Student: The target is an ATPase from Brocadia.

Target sequence: MRGKKAIGFEVKAATVWKKEYSGVLNQRFREKLLQKCFGIYLGDTRLKDHEVHVLPLKEFMRDIALGKILNIA

Starting nanobody sequence: EVQLVESGGGLVQPGGSLRLSCAASGRTFNVIFMGWYRQAPGKGRELVAGILRPASIIGYADSVKGRFTISRDNAKNTLYLQMNSLRPEDTAVYYCAFLLYVLEDGKLIYTQYWGQGTLVTVSS

Backbone model:
């Protein structure tokens, strides 16, 4: 049956998330190739850039332990 | 199926050092994240350190920064944790975790695996 998880990741060694970093992920989301999109960076603030959930590195790593990255529902 | 096996734990005096290894085996996969977590008796599992690919961005918990070093073998899917200047509060079961994907029917299928843990005891 359909509904398998398709997740995209973009990783940047930058403290400021630029909108261009999200471009490929947002395009693939619009094309329905991805169900969830994460951007991971070295800044301090959780952000959302259209469909990309932008996370600070440490928060991403903690969310992995809590099962929050692979749980789409 | 992927299996993660930790090794290198043991008993060590305060101020001592240990090196943990986490070896991945099984089917071919693409790793996104490799990390170490620990759980002391009666406490939740907490972050120690992690590496995020492909940029190889590394993060540490504040409590271990400067004492622990995470690294990986580029040719193998093996993760290491060098633990120096160990303290009694570092006593815990240490777990590795990988976040990885495989390509299946044109889709990326993401899975997270945990090892079964290796015990580190720091005691005088």
């Amino acid at each position: 049956m359909r509904g398998k998880k398709a997740i995209g990741f973009e990783v940047k060694a930058a403290t400021v998330w630029k909108k261009e970093y999200s471009g490929v992920l947002n395009q693939r989301f619009r094309e329905k190739l991805l169900q969830k999109c994460f951007g991971i960076y070295l800044g301090d603030t959780r952000l959302k850039d259209h469909e990309v959930h932008v996370l600070p590195l440490k928060e991403f790593m903690r969310d992995i332990a809590l099962g929050k990255i692979l749980n789409i529902a | 199926e992927v299996q993660l096996v930790e090794s290198g734990g043991g008993l060590v005096q305060p101020g001592g050092s240990l090196r943990l290894s986490c070896a991945a085996s099984g089917r071919t996969f693409n790793v996104i994240f490799m990390g170490w977590y620990r759980q002391a008796p009666g406490k939740g599992r907490e972050l120690v350190a992690g590496i995020l690919r492909p940029a190889s961005i590394i993060g540490y918990a504040d409590s271990v920064k400067g004492r622990f070093t995470i690294s990986r073998d580029n040719a193998k899917n093996t993760l290491y944790l060098q633990m120096n200047s160990l303290r009694p509060e570092d006593t815990a079961v240490y777990y590795c975790a990988f976040l990885l994907y495989v390509l299946e029917d044109g889709k990326l299928i993401y899975t997270q695996y945990w090892g079964q843990g290796t015990l580190v005891t720091v005691s005088s």

All structures and binding outcomes here come from computation, not measurement.

The first step is L52F in the nanobody's CDR2, numbering sequentially along each chain. What happens?

Tutor: Predicted affinity decreases. Like leucine, phenylalanine meets the target's V11, I40, L57 and F60, but binder Y60 loses its backbone hydrogen bond to target K58. The ring may be too bulky for this hydrophobic patch. The starting design remains the current lead.

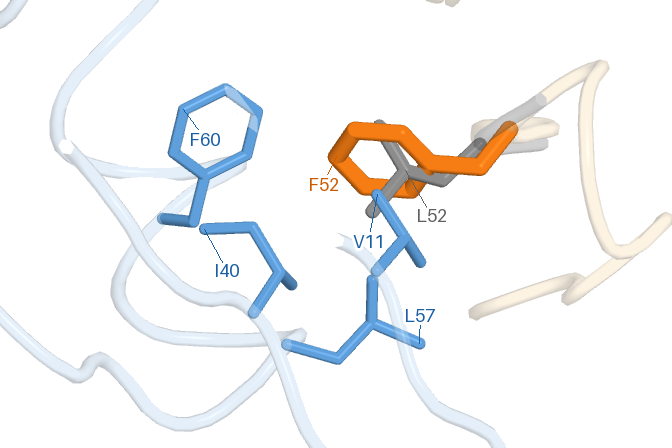
L52F beside target V11, I40, L57 and F60, with the old side chain gray, the new one orange and target residues blue. The close-ups each come from a single predicted structure, whose polar contacts are dashed; the description keeps to bonds found in a majority of the models.

Student: What about L52I with F33Y in CDR1?

Tutor: The pair comes out ahead in the prediction and becomes the current lead. I52 keeps leucine's partners, Y33 still rests against target F60, M61 and I64, and binder L99 now reaches I64. These conservative substitutions may refine the fit, though neither can be credited alone.

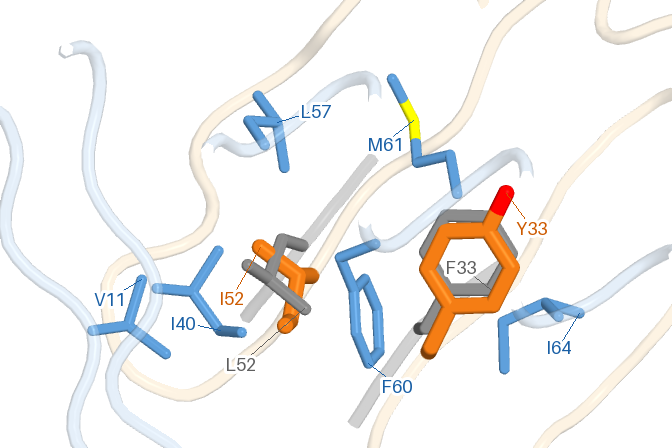
L52I and F33Y with target V11, I40, L57, F60, M61 and I64.

Student: And I52N with Q112L in CDR3?

Tutor: That is a far poorer predicted binder. Asparagine only grazes target V11, probably being too polar for the patch isoleucine filled. L112 touches target I64 without glutamine's hydrogen bond to its backbone, and binder Y33 loses I64.

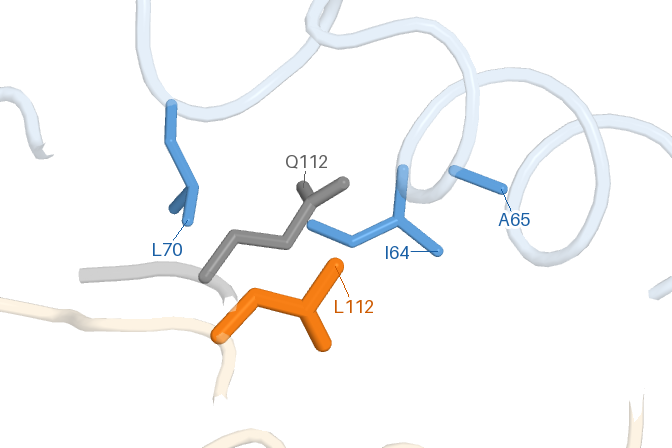
Q112L near target I64, A65 and L70.

Student: How does Q112L fare alone?

Tutor: It is predicted to be beneficial and joins the current lead, which implicates I52N in the previous loss. Hydrophobic contact with target I64 apparently outweighs the lost hydrogen bond. Binder L47 also gains contact with target K58, while binder Y110 loses its hydrogen bond to the backbone of target I7.

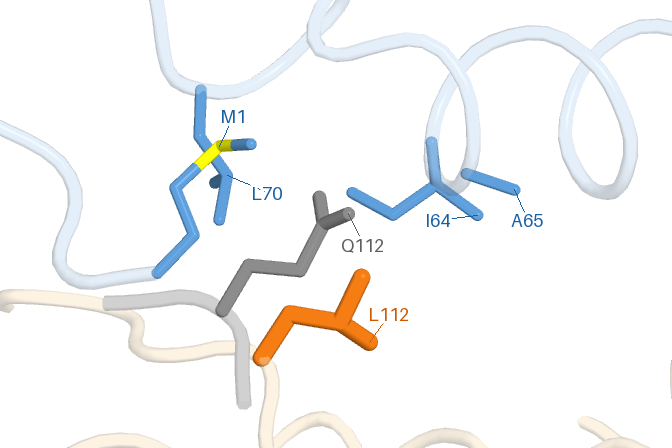
Q112L alone, near target M1, I64, A65 and L70.

Student: Suppose we combine Y33M and I52W?

Tutor: Predicted affinity decreases sharply. M33 keeps tyrosine's partners, but W52 trades target L57 for F9. Binder I32, L47 and P54 lose target F9, R62 and V11, respectively. Crowding by tryptophan would fit the phenylalanine result, although methionine may contribute.

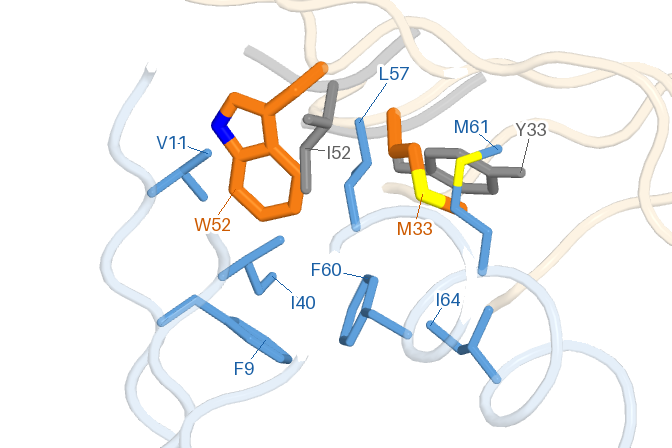
I52W and Y33M with target F9, V11, I40, L57, F60, M61 and I64.

Student: What of P54F in CDR2 with L112V?

Tutor: Together they are predicted to be neutral, so neither is kept. F54 adds target F9 to proline's contact with V11, and V112 still meets target I64. Binder Y110 exchanges target F9 for A6, so gains and losses may cancel.

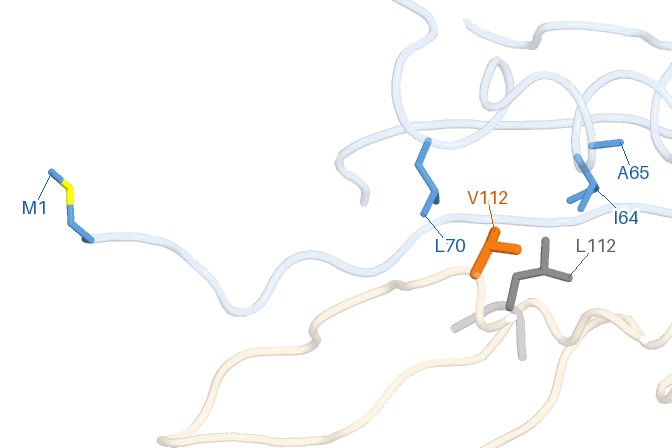
L112V near target M1, I64, A65 and L70.

Student: Does L108G in CDR3 matter?

Tutor: Predicted affinity is about unchanged, and the current lead stays. Leucine only brushes target K5, A6 and I7, and glycine makes no lasting contact, so there seems little to lose.

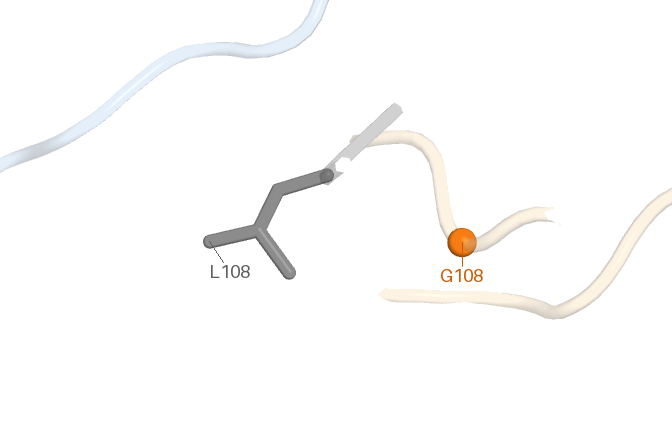
L108G, with the old binder overlaid on the new pose and no target residue close enough to draw.

Student: And L99G with K107I, both in CDR3?

Tutor: They come out far behind in the prediction. Glycine gives up leucine's contacts with target I64 and L70, while I107 leaves target A6 and merely skims K5. The binder shifts, its Y37 losing target M61 and its P54 losing V11. A cavity or a looser loop could be responsible, but the substitutions are not separated.

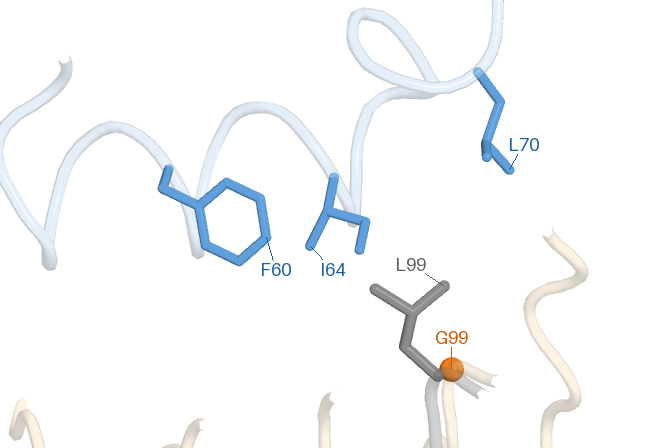
L99G near target F60, I64 and L70.

Student: What does Y110K do in that loop?

Tutor: The design is predicted to bind much worse. Tyrosine lies against target I7 and F9, whereas lysine only grazes I7, I69 and L70, and contacts elsewhere weaken. A flexible, charged chain seems a poor replacement for a broad ring on this hydrophobic surface.

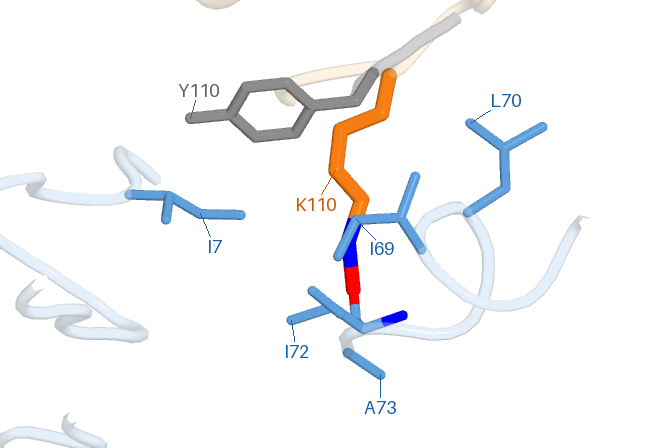
Y110K with target I7, I69, L70, I72 and A73, the old binder overlaid on the new pose.

Student: How about L99D with I109V, also in CDR3?

Tutor: The prediction shows little difference, and neither is kept. Aspartate loses target I64 and scarcely reaches L70, while valine drops faint contacts with target R2, G3 and K5. Binder Y110 and L112 gain target L70 and A65, but other contacts disappear. The contacts don't fully explain this tolerance, yet leucine at 99 appears dispensable.

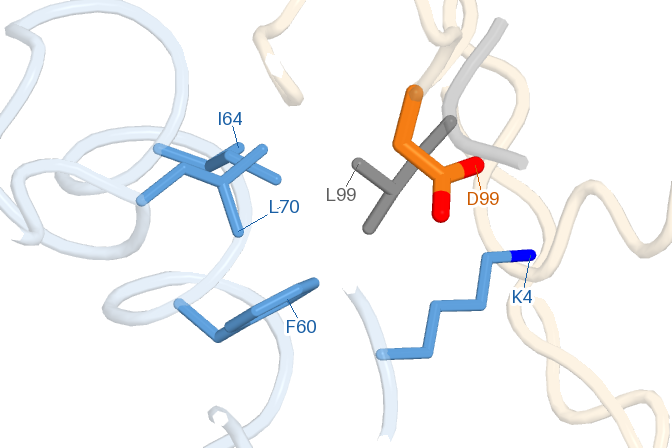
L99D near target K4, F60, I64 and L70.

Student: What happens with I52S and A55D in CDR2?

Tutor: This is a much poorer predicted binder. Serine only brushes target V11 and L57, and D55 loses alanine's slight contact with target A13. As with asparagine, a small polar residue at 52 probably leaves the patch unfilled, though aspartate may share the blame.

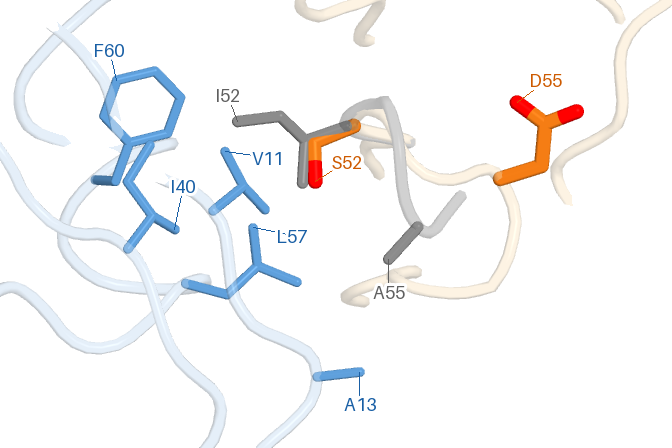
I52S and A55D with target V11, A13, I40, L57 and F60.

Student: And G50E in CDR2 with I109L?

Tutor: Predicted affinity decreases greatly, and no reliable binding arrangement emerges. In the current lead, G50 sits just by target M61, where a long, charged side chain might not fit. That is only an inference, since 109 changes too.

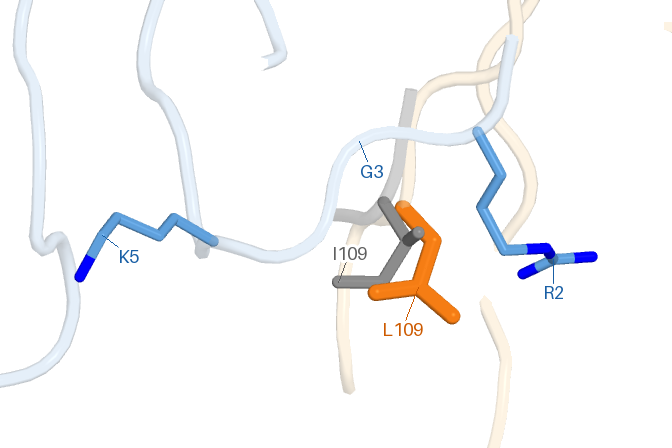
I109L near target R2, G3 and K5, the variant overlaid on the earlier design's pose.

Student: What about I109Q alone?

Tutor: It is predicted to be neutral and is not carried forward. Glutamine rests against target K4, where isoleucine skimmed R2, G3 and K5. This polar edge seems undemanding.

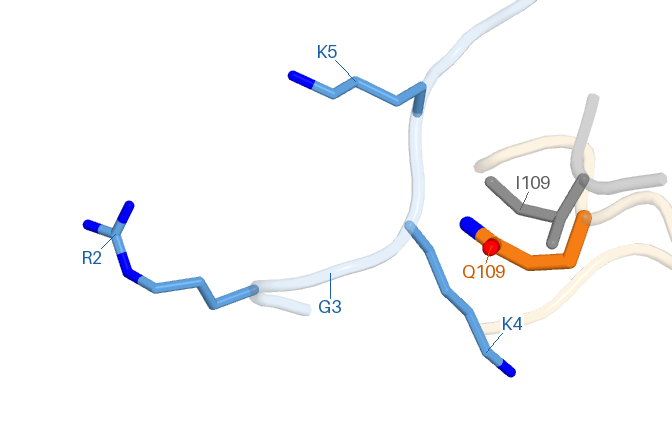
I109Q beside target R2, G3, K4 and K5.

Student: Now I32L in CDR1 with I57L in CDR2?

Tutor: This is a better predicted binder and becomes the current lead. L32 keeps target F9. The binder's L57 keeps target V11, A13 and L42 but loses the target's own L57. The contacts don't explain the gain; different branching may fit more comfortably at either position.

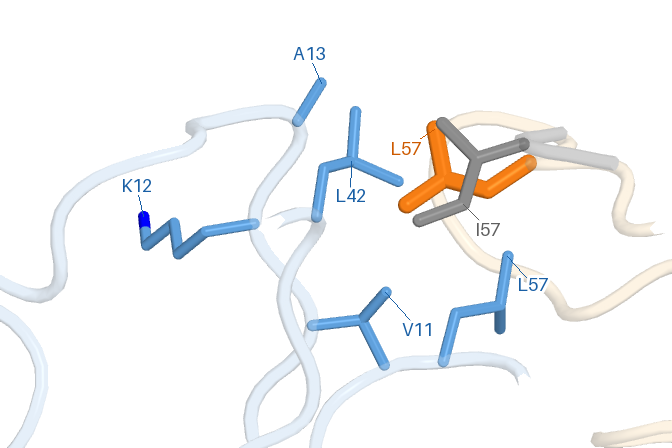
I57L with target V11, K12, A13, L42 and L57.

Student: What of L57Y and G59Y in the binder's CDR2?

Tutor: They come out behind in the prediction. Y57 retains only target L42. Y59 presses against target L57, K58 and M61, which glycine hardly reached, but K58 loses its hydrogen bond to binder Y60 and its salt bridge to binder D62. The added bulk may displace these framework residues.

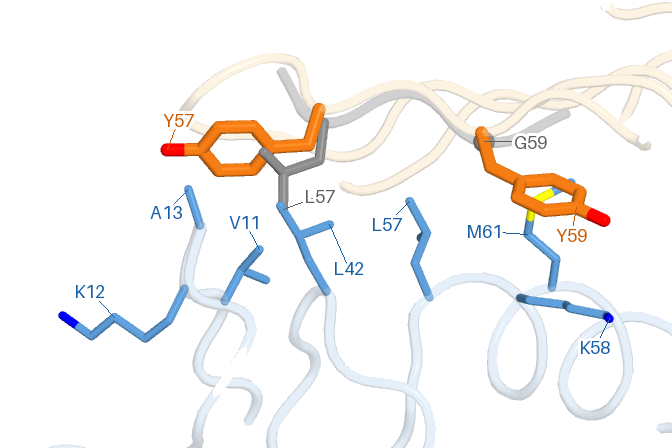
L57Y and G59Y with target V11, K12, A13, L42, L57, K58 and M61.

Student: And Y33R with Y110L?

Tutor: The pair is predicted to be strongly deleterious, with no trustworthy pose. It removes the rings that covered target F60, M61 and I64 at 33, and I7 and F9 at 110. Either loss could matter, as could placing a charge among hydrophobic residues.

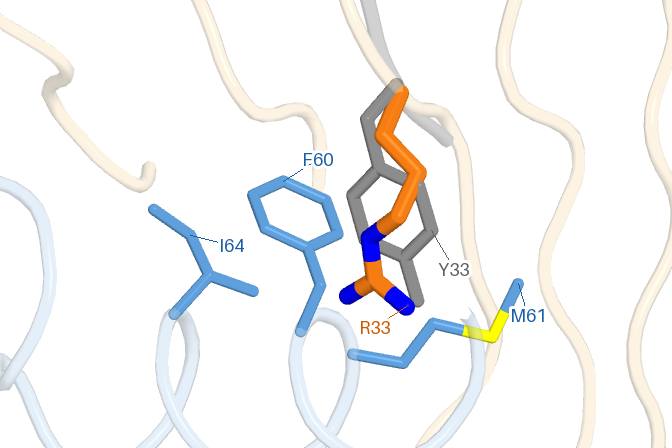
Y33R near target F60, M61 and I64, the variant overlaid on the earlier design's pose.

Student: How do N30G in CDR1 and K107S fare?

Tutor: Predicted affinity holds about level, so the current lead stays. Position 30 has no stable target contact either way, and serine gives up lysine's contact with target A6, apparently a minor one.

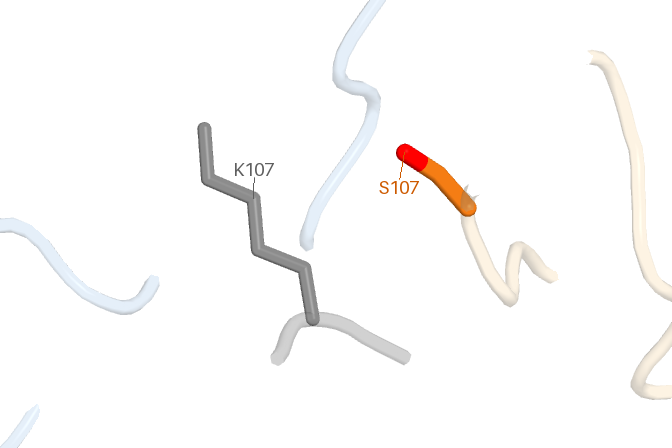
K107S, with the old binder overlaid on the new pose and no target residue close enough to draw.

Student: What about the binder's L57E with Y110I?

Tutor: The design is predicted to bind far worse, and its placement is uncertain. Glutamate puts a charge where leucine met target V11, A13 and L42, and isoleucine removes the ring from target I7 and F9. Both are plausible causes.

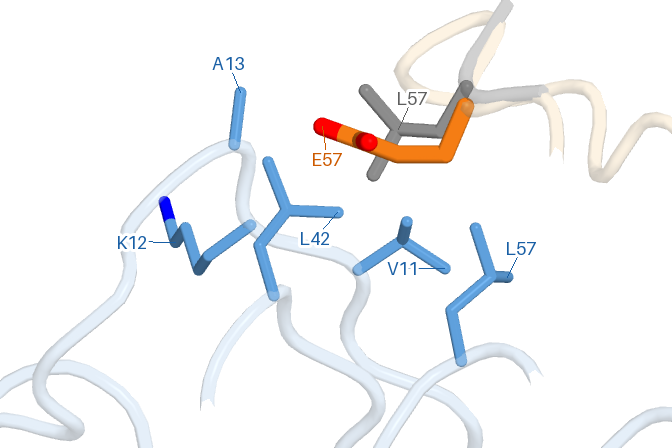
L57E near target V11, K12, A13, L42 and L57, the variant overlaid on the earlier design's pose.

Student: Which design is best overall?

Tutor: The current lead, carrying I32L, F33Y, L52I, I57L and Q112L. It is predicted to bind far better than the start, with a confidently modelled interface.

Its sequence is: EVQLVESGGGLVQPGGSLRLSCAASGRTFNVLYMGWYRQAPGKGRELVAGIIRPASLIGYADSVKGRFTISRDNAKNTLYLQMNSLRPEDTAVYYCAFLLYVLEDGKLIYTLYWGQGTLVTVSS

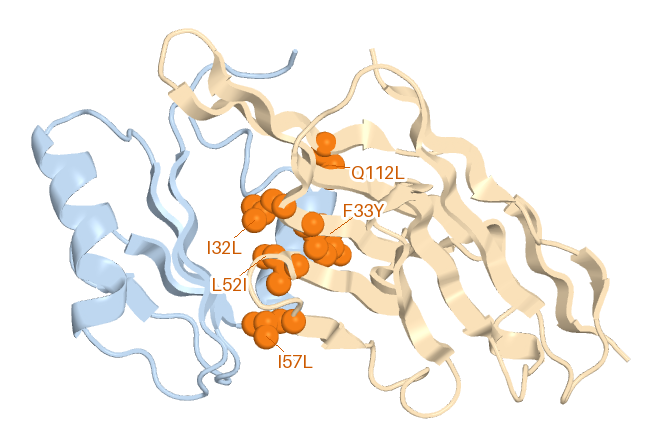
The final complex, with the target pale blue, the binder pale orange and side chains that differ from the start as orange spheres.

Student: So what does this target want from a binder?

Tutor: The predictions favor well-fitted hydrophobic side chains. Binder position 52 suits a medium aliphatic residue, isoleucine in the best design, against target V11, I40, L57 and F60. Tyrosine at 110 covers target I7 and F9, and an aromatic at 33 covers F60, M61 and I64. Leucines at 32, 57 and 112 meet target F9, the V11 region and I64, respectively, though only 112 is tested alone. In the framework, Y37 hydrogen-bonds to the backbone of target M61, while Y60 and D62 hold target K58.

The predictions disfavor bulky or polar residues at 52 and replacing Y110. Paired substitutions also caution against charge at 33, 50 or 57, bulk at 57 and 59, and glycine at 99. Positions 30, 108 and 109 look more forgiving.